The target is aq_532, an uncharacterized protein from Aquifex aeolicus, with the sequence: SDYLLRAESLFSQLKDANAKEETPYLYGKVKGYYEAIKLYAVEYKEDRIKTLFTLMSKNTKKAVRGAYTEREPLTELITFEPRVYFEEYCDGIMDECFYEKHYEKEKFIELVDYFSLKRRVEFLRNHEGKYCAPFDFGMAEALFNAVSLELMQEKPDEKVLIALREKLEPILVMAEEKLRYAMKKELPCYRNRLSEHIGYWKP

The starting binder is an antibody Fv, comprising heavy and light variable domains: VH: QVTLKESGPTLVKPTQTLTLTCTFSGFSLSTFGMGVHWIRQPPGKALEWLAHIYWDDEEDYYPALKNRLTITKDTSKNQVVLTMTNMDPVDTATYYCARIEGYYDSSGPFDYWGQGTLVTVSS VL: EIVLTQSPDFQSVTPKEKVTITCRASQSIGTYIHWYQQKPDQYPKLLIKYASESISGVPSRFSGSGSGTDFTLTINSLEAEDAATYYCQQSYSWPYTFGQGTKVEIK

Predicted structure:
Amino acid sequence: SDYLLRAESLFSQLKDANAKEETPYLYGKVKGYYEAIKLYAVEYKEDRIKTLFTLMSKNTKKAVRGAYTEREPLTELITFEPRVYFEEYCDGIMDECFYEKHYEKEKFIELVDYFSLKRRVEFLRNHEGKYCAPFDFGMAEALFNAVSLELMQEKPDEKVLIALREKLEPILVMAEEKLRYAMKKELPCYRNRLSEHIGYWKP
Amino acid sequence: QVTLKESGPTLVKPTQTLTLTCTFSGFSLSTFGMGVHWIRQPPGKALEWLAHIYWDDEEDYYPALKNRLTITKDTSKNQVVLTMTNMDPVDTATYYCARIEGYYDSSGPFDYWGQGTLVTVSS
Amino acid sequence: EIVLTQSPDFQSVTPKEKVTITCRASQSIGTYIHWYQQKPDQYPKLLIKYASESISGVPSRFSGSGSGTDFTLTINSLEAEDAATYYCQQSYSWPYTFGQGTKVEIK
């Protein structure tokens, strides 16, 4: 019930450590979890708030430590892995049978375009998003994790999924645009890491 | 109902290695956000935090003792083990294991404690 | 490392009177302070979390306040069973530390 007050006090720790400047990826991730908590607070869903607060707090600890030790690791990426099943149907005219691939929670997956979100976040994560667009990437990653966690619920809340998606999309676009710009201009954040990514696409 | 209990030797000679086991029930370290900590209290003195381990294997140690401490867990047995090397009479204390209150918070308090075990280091 | 200094070290208090214990941190720690009660030969019991948040099962006579560097635990009307040593503990910055303790006795 007091999770919003506790969440706000975590920013005091981040401010004291100058985390916004020293660990911008983790700062963004903490901010993303905070935005998700606020969405859930409107719906009074304390169980989901508790989970998001745990992630927020863990990332705050890492941001504070990282600011003092000059280390900023990638942290959790939470993906929803739906069960796959196949439905068989047969065409009597052609005497052939076909298998149609289906996913559990298919309606909710389609509602947020989940597989597209997953590919976009994973692309940023694997291609210098942390270095070229740290704040936006961190924030997008946290909001994506919140989407994944909601899809893992027995009964996902469509209103929350839509709200999370609406907040996530512009941030994800900004991160993608910053990365694309860095690639085109060969900025140090991308260029200094290029030797580690043989075969990666270039704009 | 949450319980924790410390077990291990109550008398240790200087330079020996102390191994303490915390066995708990009513919760699991596989639970998201859960962590177990070790705290000690020398007779008549204040509490001293020693180490923790969390569900995701994050572990930390009191800096001055880091080279002497190892914390491990066995989630399937609901156990956490603390190993402390090169024991000295100043390490005589009651050793407690304790659970973090609620969900993980790098700053969280301890809501359930074991009864403690007095370890005497006799020269 | 954050040092927590409690005051007083010892109090002898008449039953039903108010007890006030202070904890001062060597740097600002927001509201990341927790209070414990430890009776002789017992493990510590959590009384107050995050400076002022209540714990289920703890009598309402126990309350906490403060933020930043100065924190207070208050027992509004001391009962005989409240004779104990009280500790503050910060969880703001690793390593986590405890105050030296305040012993409260019944006069």

Numbering is sequential along each chain shown. The site considered here is helical and draws on two stretches of the target, Asp2 to Asp16 and Asp47 to Thr69. It is rich in basic residues, including Arg6, Lys58, Lys61, Lys62 and Arg65, interspersed with polar and aromatic side chains. All structures and changes in binding are computed predictions, and none has been confirmed by measurement. Each step is compared with the parent, the best design up to that point.

## Step 1: Heavy 37, light 94 and 96

The first step changes heavy histidine 37 to alanine, light tryptophan 94 to tyrosine and light tyrosine 96 to tryptophan. The parent cannot be placed reliably on the target, so its contacts are unknown. In this variant, the predicted hold on the target is just as poor. Its placement is also uncertain, and the replacements are dropped.

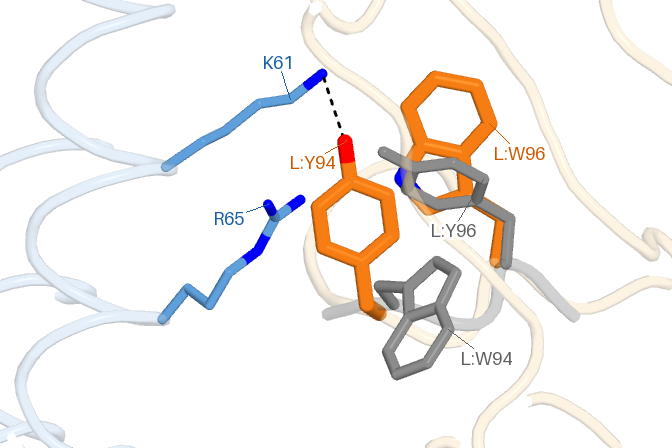
Light tryptophan 94 to tyrosine and tyrosine 96 to tryptophan, with old side chains gray, new ones orange, and target Lys61 and Arg65 blue. Dashes in these pictures mark polar contacts in a single prediction; the text goes by what most predictions agree on, which may be fewer bonds.

## Step 2: Heavy 105

Heavy aspartate 105 to histidine removes a negative charge with no known partner from CDR-H3. Under this replacement, the computed affinity does not move. There is still no dependable interface to interpret, and the parent stays.

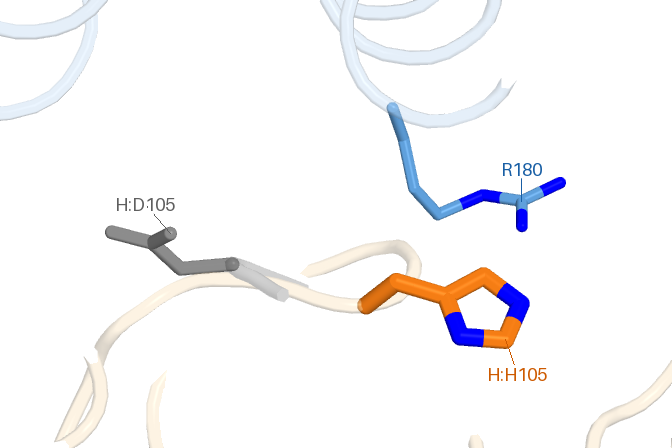
Heavy aspartate 105 to histidine near target Arg180, with the old binder superimposed on the new pose.

## Step 3: Heavy 37, 66 and 103

Heavy histidine 37 to alanine is now combined with heavy lysine 66 to glutamate and tyrosine 103 to tryptophan, again without known prior contacts. The binder bearing them is predicted to stick as poorly as the parent. Its position remains unresolved, and nothing is kept.

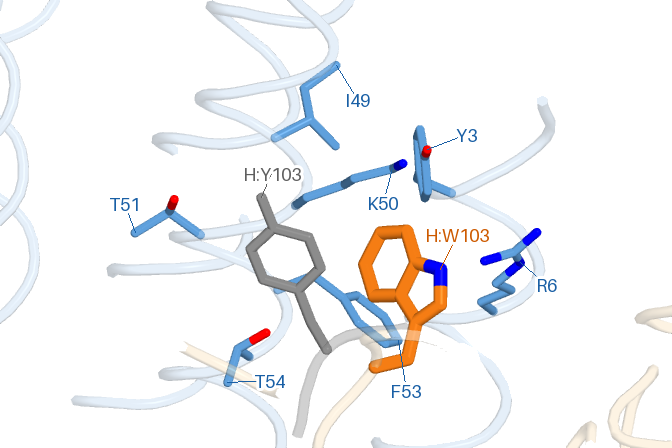
Heavy tyrosine 103 to tryptophan among target residues including Tyr3, Arg6, Lys50 and Phe53.

## Step 4: Heavy 37 and 58

This step pairs heavy histidine 37 to alanine with heavy glutamate 58 to aspartate, in CDR-H2. Neither old residue has assignable contacts. In this variant, the modelled hold is far stronger, and it becomes the parent.

The complex now has a defined pose. Heavy Asp58 lies against target Lys58 and Lys62 and forms salt bridges with target Lys58 and Arg65, whereas heavy Ala37 makes no lasting contact. The shorter acid may fit the basic patch better, and alanine may help the loops settle. Alanine did not rescue the earlier combinations, but neither replacement is tested alone, so the credit belongs to the pair.

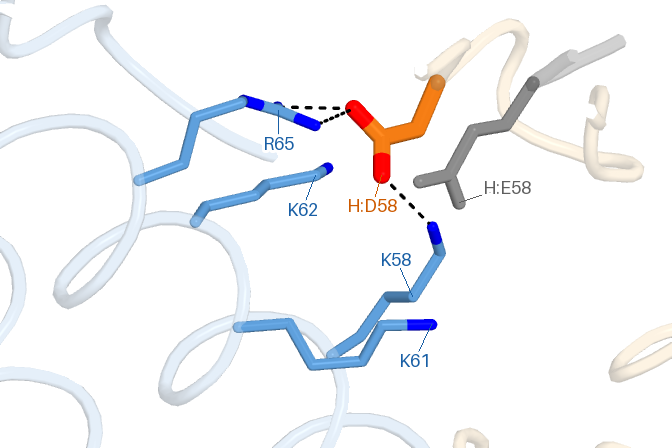
Heavy glutamate 58 to aspartate with target Lys58, Lys61, Lys62 and Arg65.

## Step 5: Heavy 107 and light 93

The replacements are heavy serine 107 to glutamine and light serine 93 to tyrosine. The heavy serine grazes target Lys61, and the light one has no regular partner. Under these changes, predicted affinity moves downward, and the parent is retained.

Light Tyr93 rests on target Val64 and Tyr68, hydrogen-bonding to the latter, while heavy Gln107 only brushes the surface. Target Lys61 trades bonds to heavy Tyr54 and light Tyr96 for heavy His52, Asp58 and Asp60, and heavy Tyr54 leaves target Lys58. This rearrangement may cost more than the added contacts return.

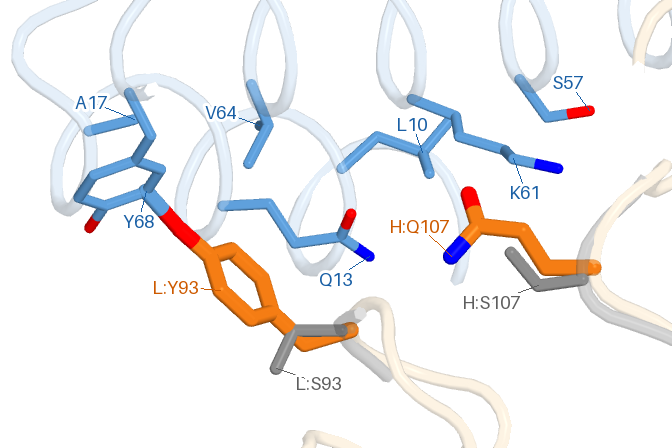
Light serine 93 to tyrosine and heavy serine 107 to glutamine, with target residues including Gln13, Lys61, Val64 and Tyr68.

## Step 6: Heavy 66 and 112, light 93

Heavy lysine 66 to glutamate, heavy tyrosine 112 to serine and light serine 93 to leucine all alter residues without persistent target contacts. The resulting binder is expected to stick about as well as the parent, which stays.

Light Leu93 meets target Tyr68, and light Trp94 reaches target Arg65 and Thr69. Heavy Tyr54, Trp55 and Asp56 meanwhile lose contacts, so gains and losses plausibly cancel.

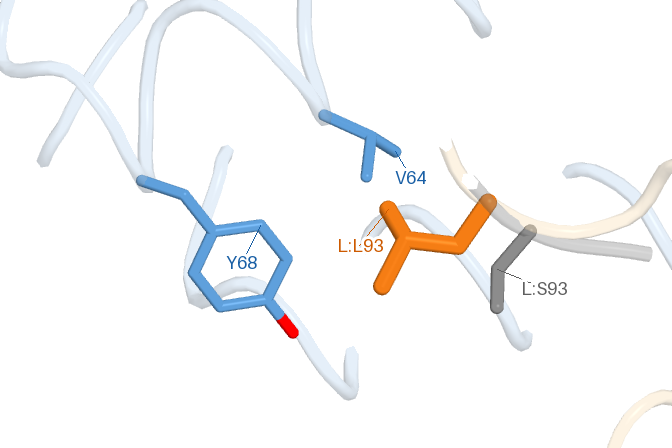
Light serine 93 to leucine beside target Val64 and Tyr68.

## Step 7: Heavy 102 and 107, light 94

This step changes heavy glycine 102 to alanine, heavy serine 107 to glutamine and light tryptophan 94 to leucine. The glycine skims target Thr54 and the serine target Lys61, while the tryptophan has no stable contact. In this variant, the predicted hold is far weaker, and it is discarded.

The backbone of heavy Ala102 bonds to target Thr54, heavy Gln107 bonds to target Gln13, and light Leu94 leans on target Lys61. However, heavy Tyr54 and Trp55 both lose their packing against target Lys58. Removing a flexible glycine or a bulky tryptophan could reshape the loops, although the individual effects cannot be separated.

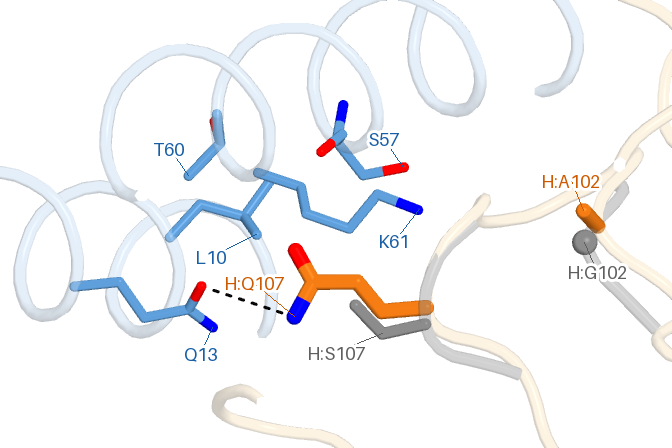
Heavy serine 107 to glutamine and glycine 102 to alanine, with target Leu10, Gln13, Ser57, Thr60 and Lys61.

## Step 8: Heavy 52

Heavy histidine 52 to aspartate replaces a residue in marginal contact with target Lys61. Under this replacement alone, computed affinity falls sharply, and the parent stands.

Heavy Asp52 likewise only grazes that lysine, which pairs with heavy Asp60 instead. Heavy Tyr54 and Trp55 lose packing, and heavy Tyr103 loses its bond to the backbone of target Asp47. A likely cost is a carboxylate partly shielded from water without a compensating salt bridge.

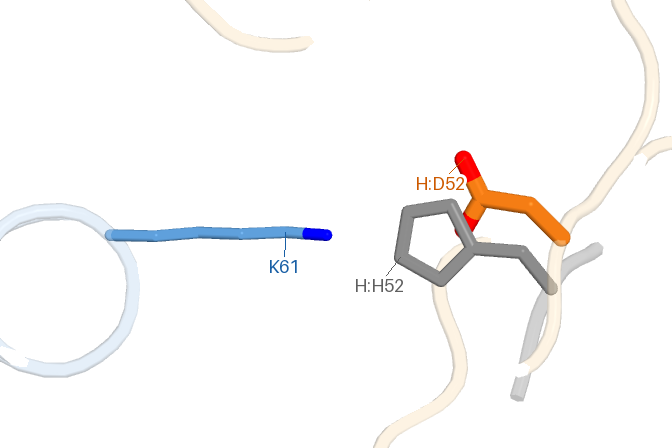
Heavy histidine 52 to aspartate beside target Lys61.

## Step 9: Heavy 52, 106 and 107, light 28 and 55

Heavy histidine 52 to aspartate returns with heavy serine 106 to threonine, heavy serine 107 to glutamine, light serine 28 to arginine and light isoleucine 55 to threonine. In the parent, heavy His52 and Ser107 brush target Lys61, heavy Ser106 bonds to target Ser57 and the Lys58 backbone, and neither light residue is engaged. The binder bearing all five is predicted to stick better and becomes the parent.

Heavy Asp52 now forms a salt bridge with target Lys61, as light Arg28 does with target Asp16. Heavy Gln107 bonds to target Gln13, heavy Thr106 keeps the serine's bonds while adding packing on target Thr54, and light Thr55 remains unengaged. Although no single replacement can be credited, the contrast with step 8 suggests that the aspartate is tolerated when its surroundings let it pair with the lysine.

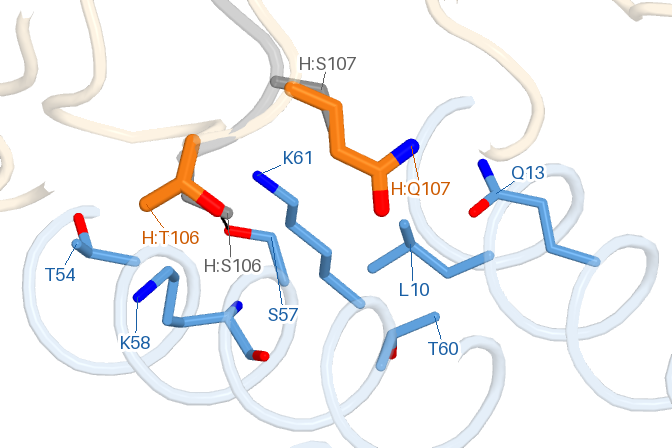
Heavy serine 106 to threonine and serine 107 to glutamine, with target residues including Gln13, Thr54, Ser57 and Lys58.

## Step 10: Light 93

Light serine 93 to tyrosine enlarges a residue that now just reaches target Tyr68. In this variant, the modelled hold is essentially unchanged, and serine is kept.

The ring lies against target Asp16, Ala17 and Val64, but light Tyr92 loses packing on target Ser12, as does heavy Asp105 on target Phe53. Bulk here seems merely to redistribute contact.

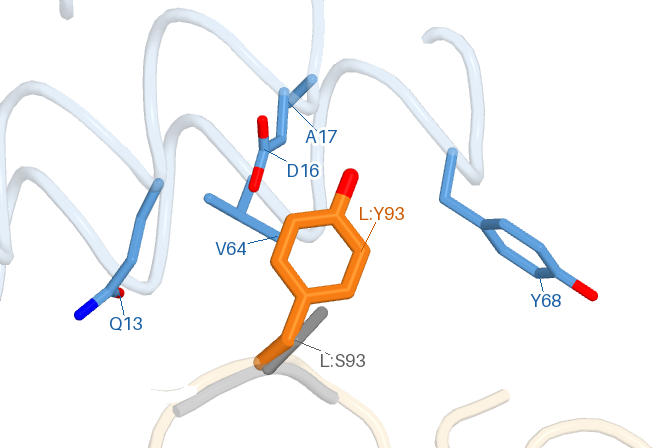
Light serine 93 to tyrosine with target Gln13, Asp16, Ala17, Val64 and Tyr68.

## Step 11: Heavy 59

Heavy glutamate 59 to glutamine neutralizes a residue at the edge of contact with target Arg65. Under this replacement, predicted affinity moves downward, so glutamate stays.

Heavy Gln59 gains a bond from its backbone to target Arg65, while heavy Lys66 comes close to the like-charged target Arg71. Because electrostatic attraction acts beyond direct contact, the glutamate probably helps offset this positive surface even without a salt bridge.

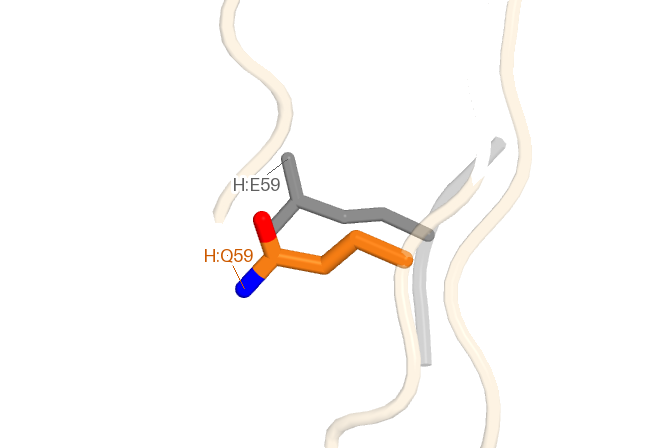
Heavy glutamate 59 to glutamine, with no target residue near enough to be drawn.

## Step 12: Heavy 106 and light 93

Heavy threonine 106 to serine accompanies light serine 93 to tyrosine. The threonine contacts target Thr54, Ser57 and Lys58, and the light serine skirts target Tyr68. This binder is expected to stick about as well as the parent and is not adopted.

Heavy Ser106 preserves the bonds to target Ser57, and light Tyr93 sits as in step 10. Since the tyrosine alone is also neutral, the threonine's methyl group appears dispensable.

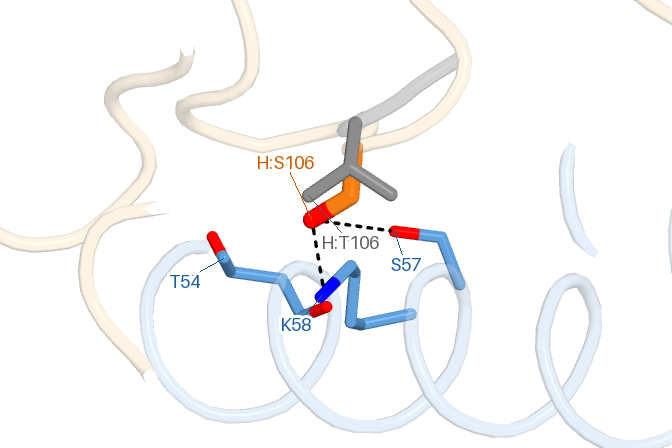
Heavy threonine 106 to serine with target Thr54, Ser57 and Lys58.

## Step 13: Heavy 106 and light 96

The replacements are heavy threonine 106 to alanine and light tyrosine 96 to tryptophan. The threonine hydroxyl bonds to target Ser57 and the Lys58 backbone, while the tyrosine scarcely meets target Lys61. In this variant, the predicted hold is slightly stronger, and both are carried forward.

Heavy Ala106 keeps the backbone bond to target Ser57 and nestles against it and target Lys58. Light Trp96 lies against target Lys61, and heavy Trp55 regains target Thr54. The larger ring may cover the lysine's hydrocarbon stem better, though the small gain cannot be apportioned.

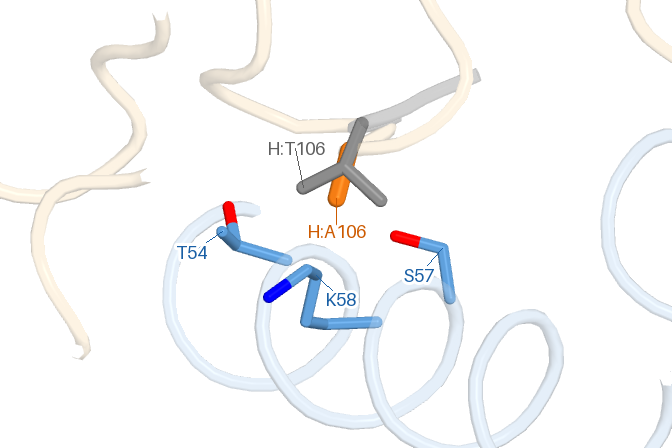
Heavy threonine 106 to alanine with target Thr54, Ser57 and Lys58.

## Step 14: Heavy 107 and light 92

This step changes heavy glutamine 107 to tyrosine and light tyrosine 92 to leucine. The glutamine contacts target Gln13 and Lys61, and the light tyrosine bonds to target Asp16 and the backbone of Ser12 and Gln13. Under these replacements, computed affinity hardly moves, and the parent remains.

Heavy Tyr107 spreads over target Leu10, Ser57 and Lys61, bonding to the lysine's backbone. Light Leu92 touches target Ser9 and Gln13 but cannot supply the old hydrogen bonds. New packing may thus balance lost polar contacts.

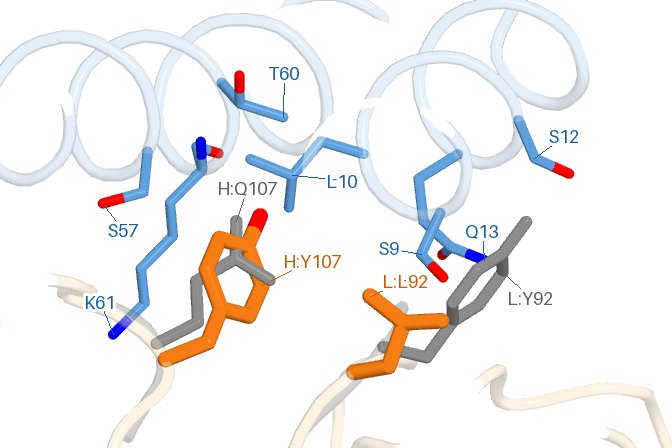
Heavy glutamine 107 to tyrosine and light tyrosine 92 to leucine, with target residues including Ser9, Leu10, Gln13, Ser57 and Lys61.

## The design and its interface

The best design, from step 13, is predicted to bind far better than the start. It carries heavy Ala37, Asp52, Asp58, Ala106 and Gln107, with light Arg28, Thr55 and Trp96: VH: QVTLKESGPTLVKPTQTLTLTCTFSGFSLSTFGMGVAWIRQPPGKALEWLADIYWDDDEDYYPALKNRLTITKDTSKNQVVLTMTNMDPVDTATYYCARIEGYYDAQGPFDYWGQGTLVTVSS VL: EIVLTQSPDFQSVTPKEKVTITCRASQRIGTYIHWYQQKPDQYPKLLIKYASESTSGVPSRFSGSGSGTDFTLTINSLEAEDAATYYCQQSYSWPWTFGQGTKVEIK

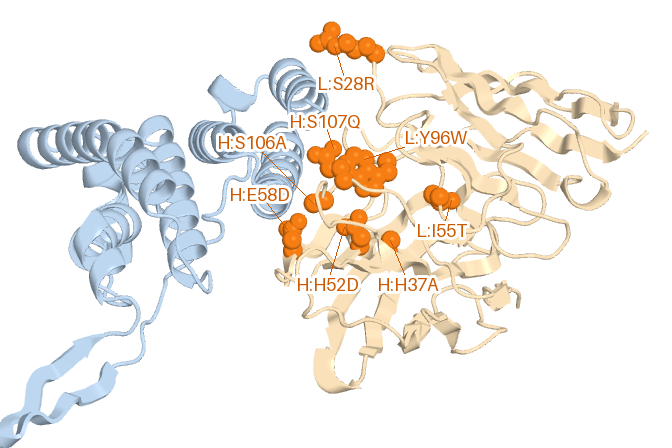
The whole final complex, with the target pale blue, the binder pale orange and side chains that differ from the start as orange spheres.

The predictions favor an acidic CDR-H2, with aspartates at heavy 52, 56, 58 and 60 facing target Lys58, Lys61, Lys62 and Arg65. Charges are also matched where heavy Asp105 and light Glu53 meet target Arg6, and where light Arg28 meets target Asp16. Aromatic side chains supply most of the packing, at heavy 32, 54, 55, 103 and 104 and light 32, 92, 94 and 96. A small residue suits heavy 106, whose backbone bonds to target Ser57, while heavy 107 can accommodate glutamine or tyrosine in suitable surroundings.

The predictions disfavor neutralizing heavy Glu59, placing an unpaired acid at heavy 52, and combinations that pull both heavy Tyr54 and Trp55 off target Lys58. Enlarging light 93 adds contacts without predicted benefit, so each new contact is best weighed against those it displaces.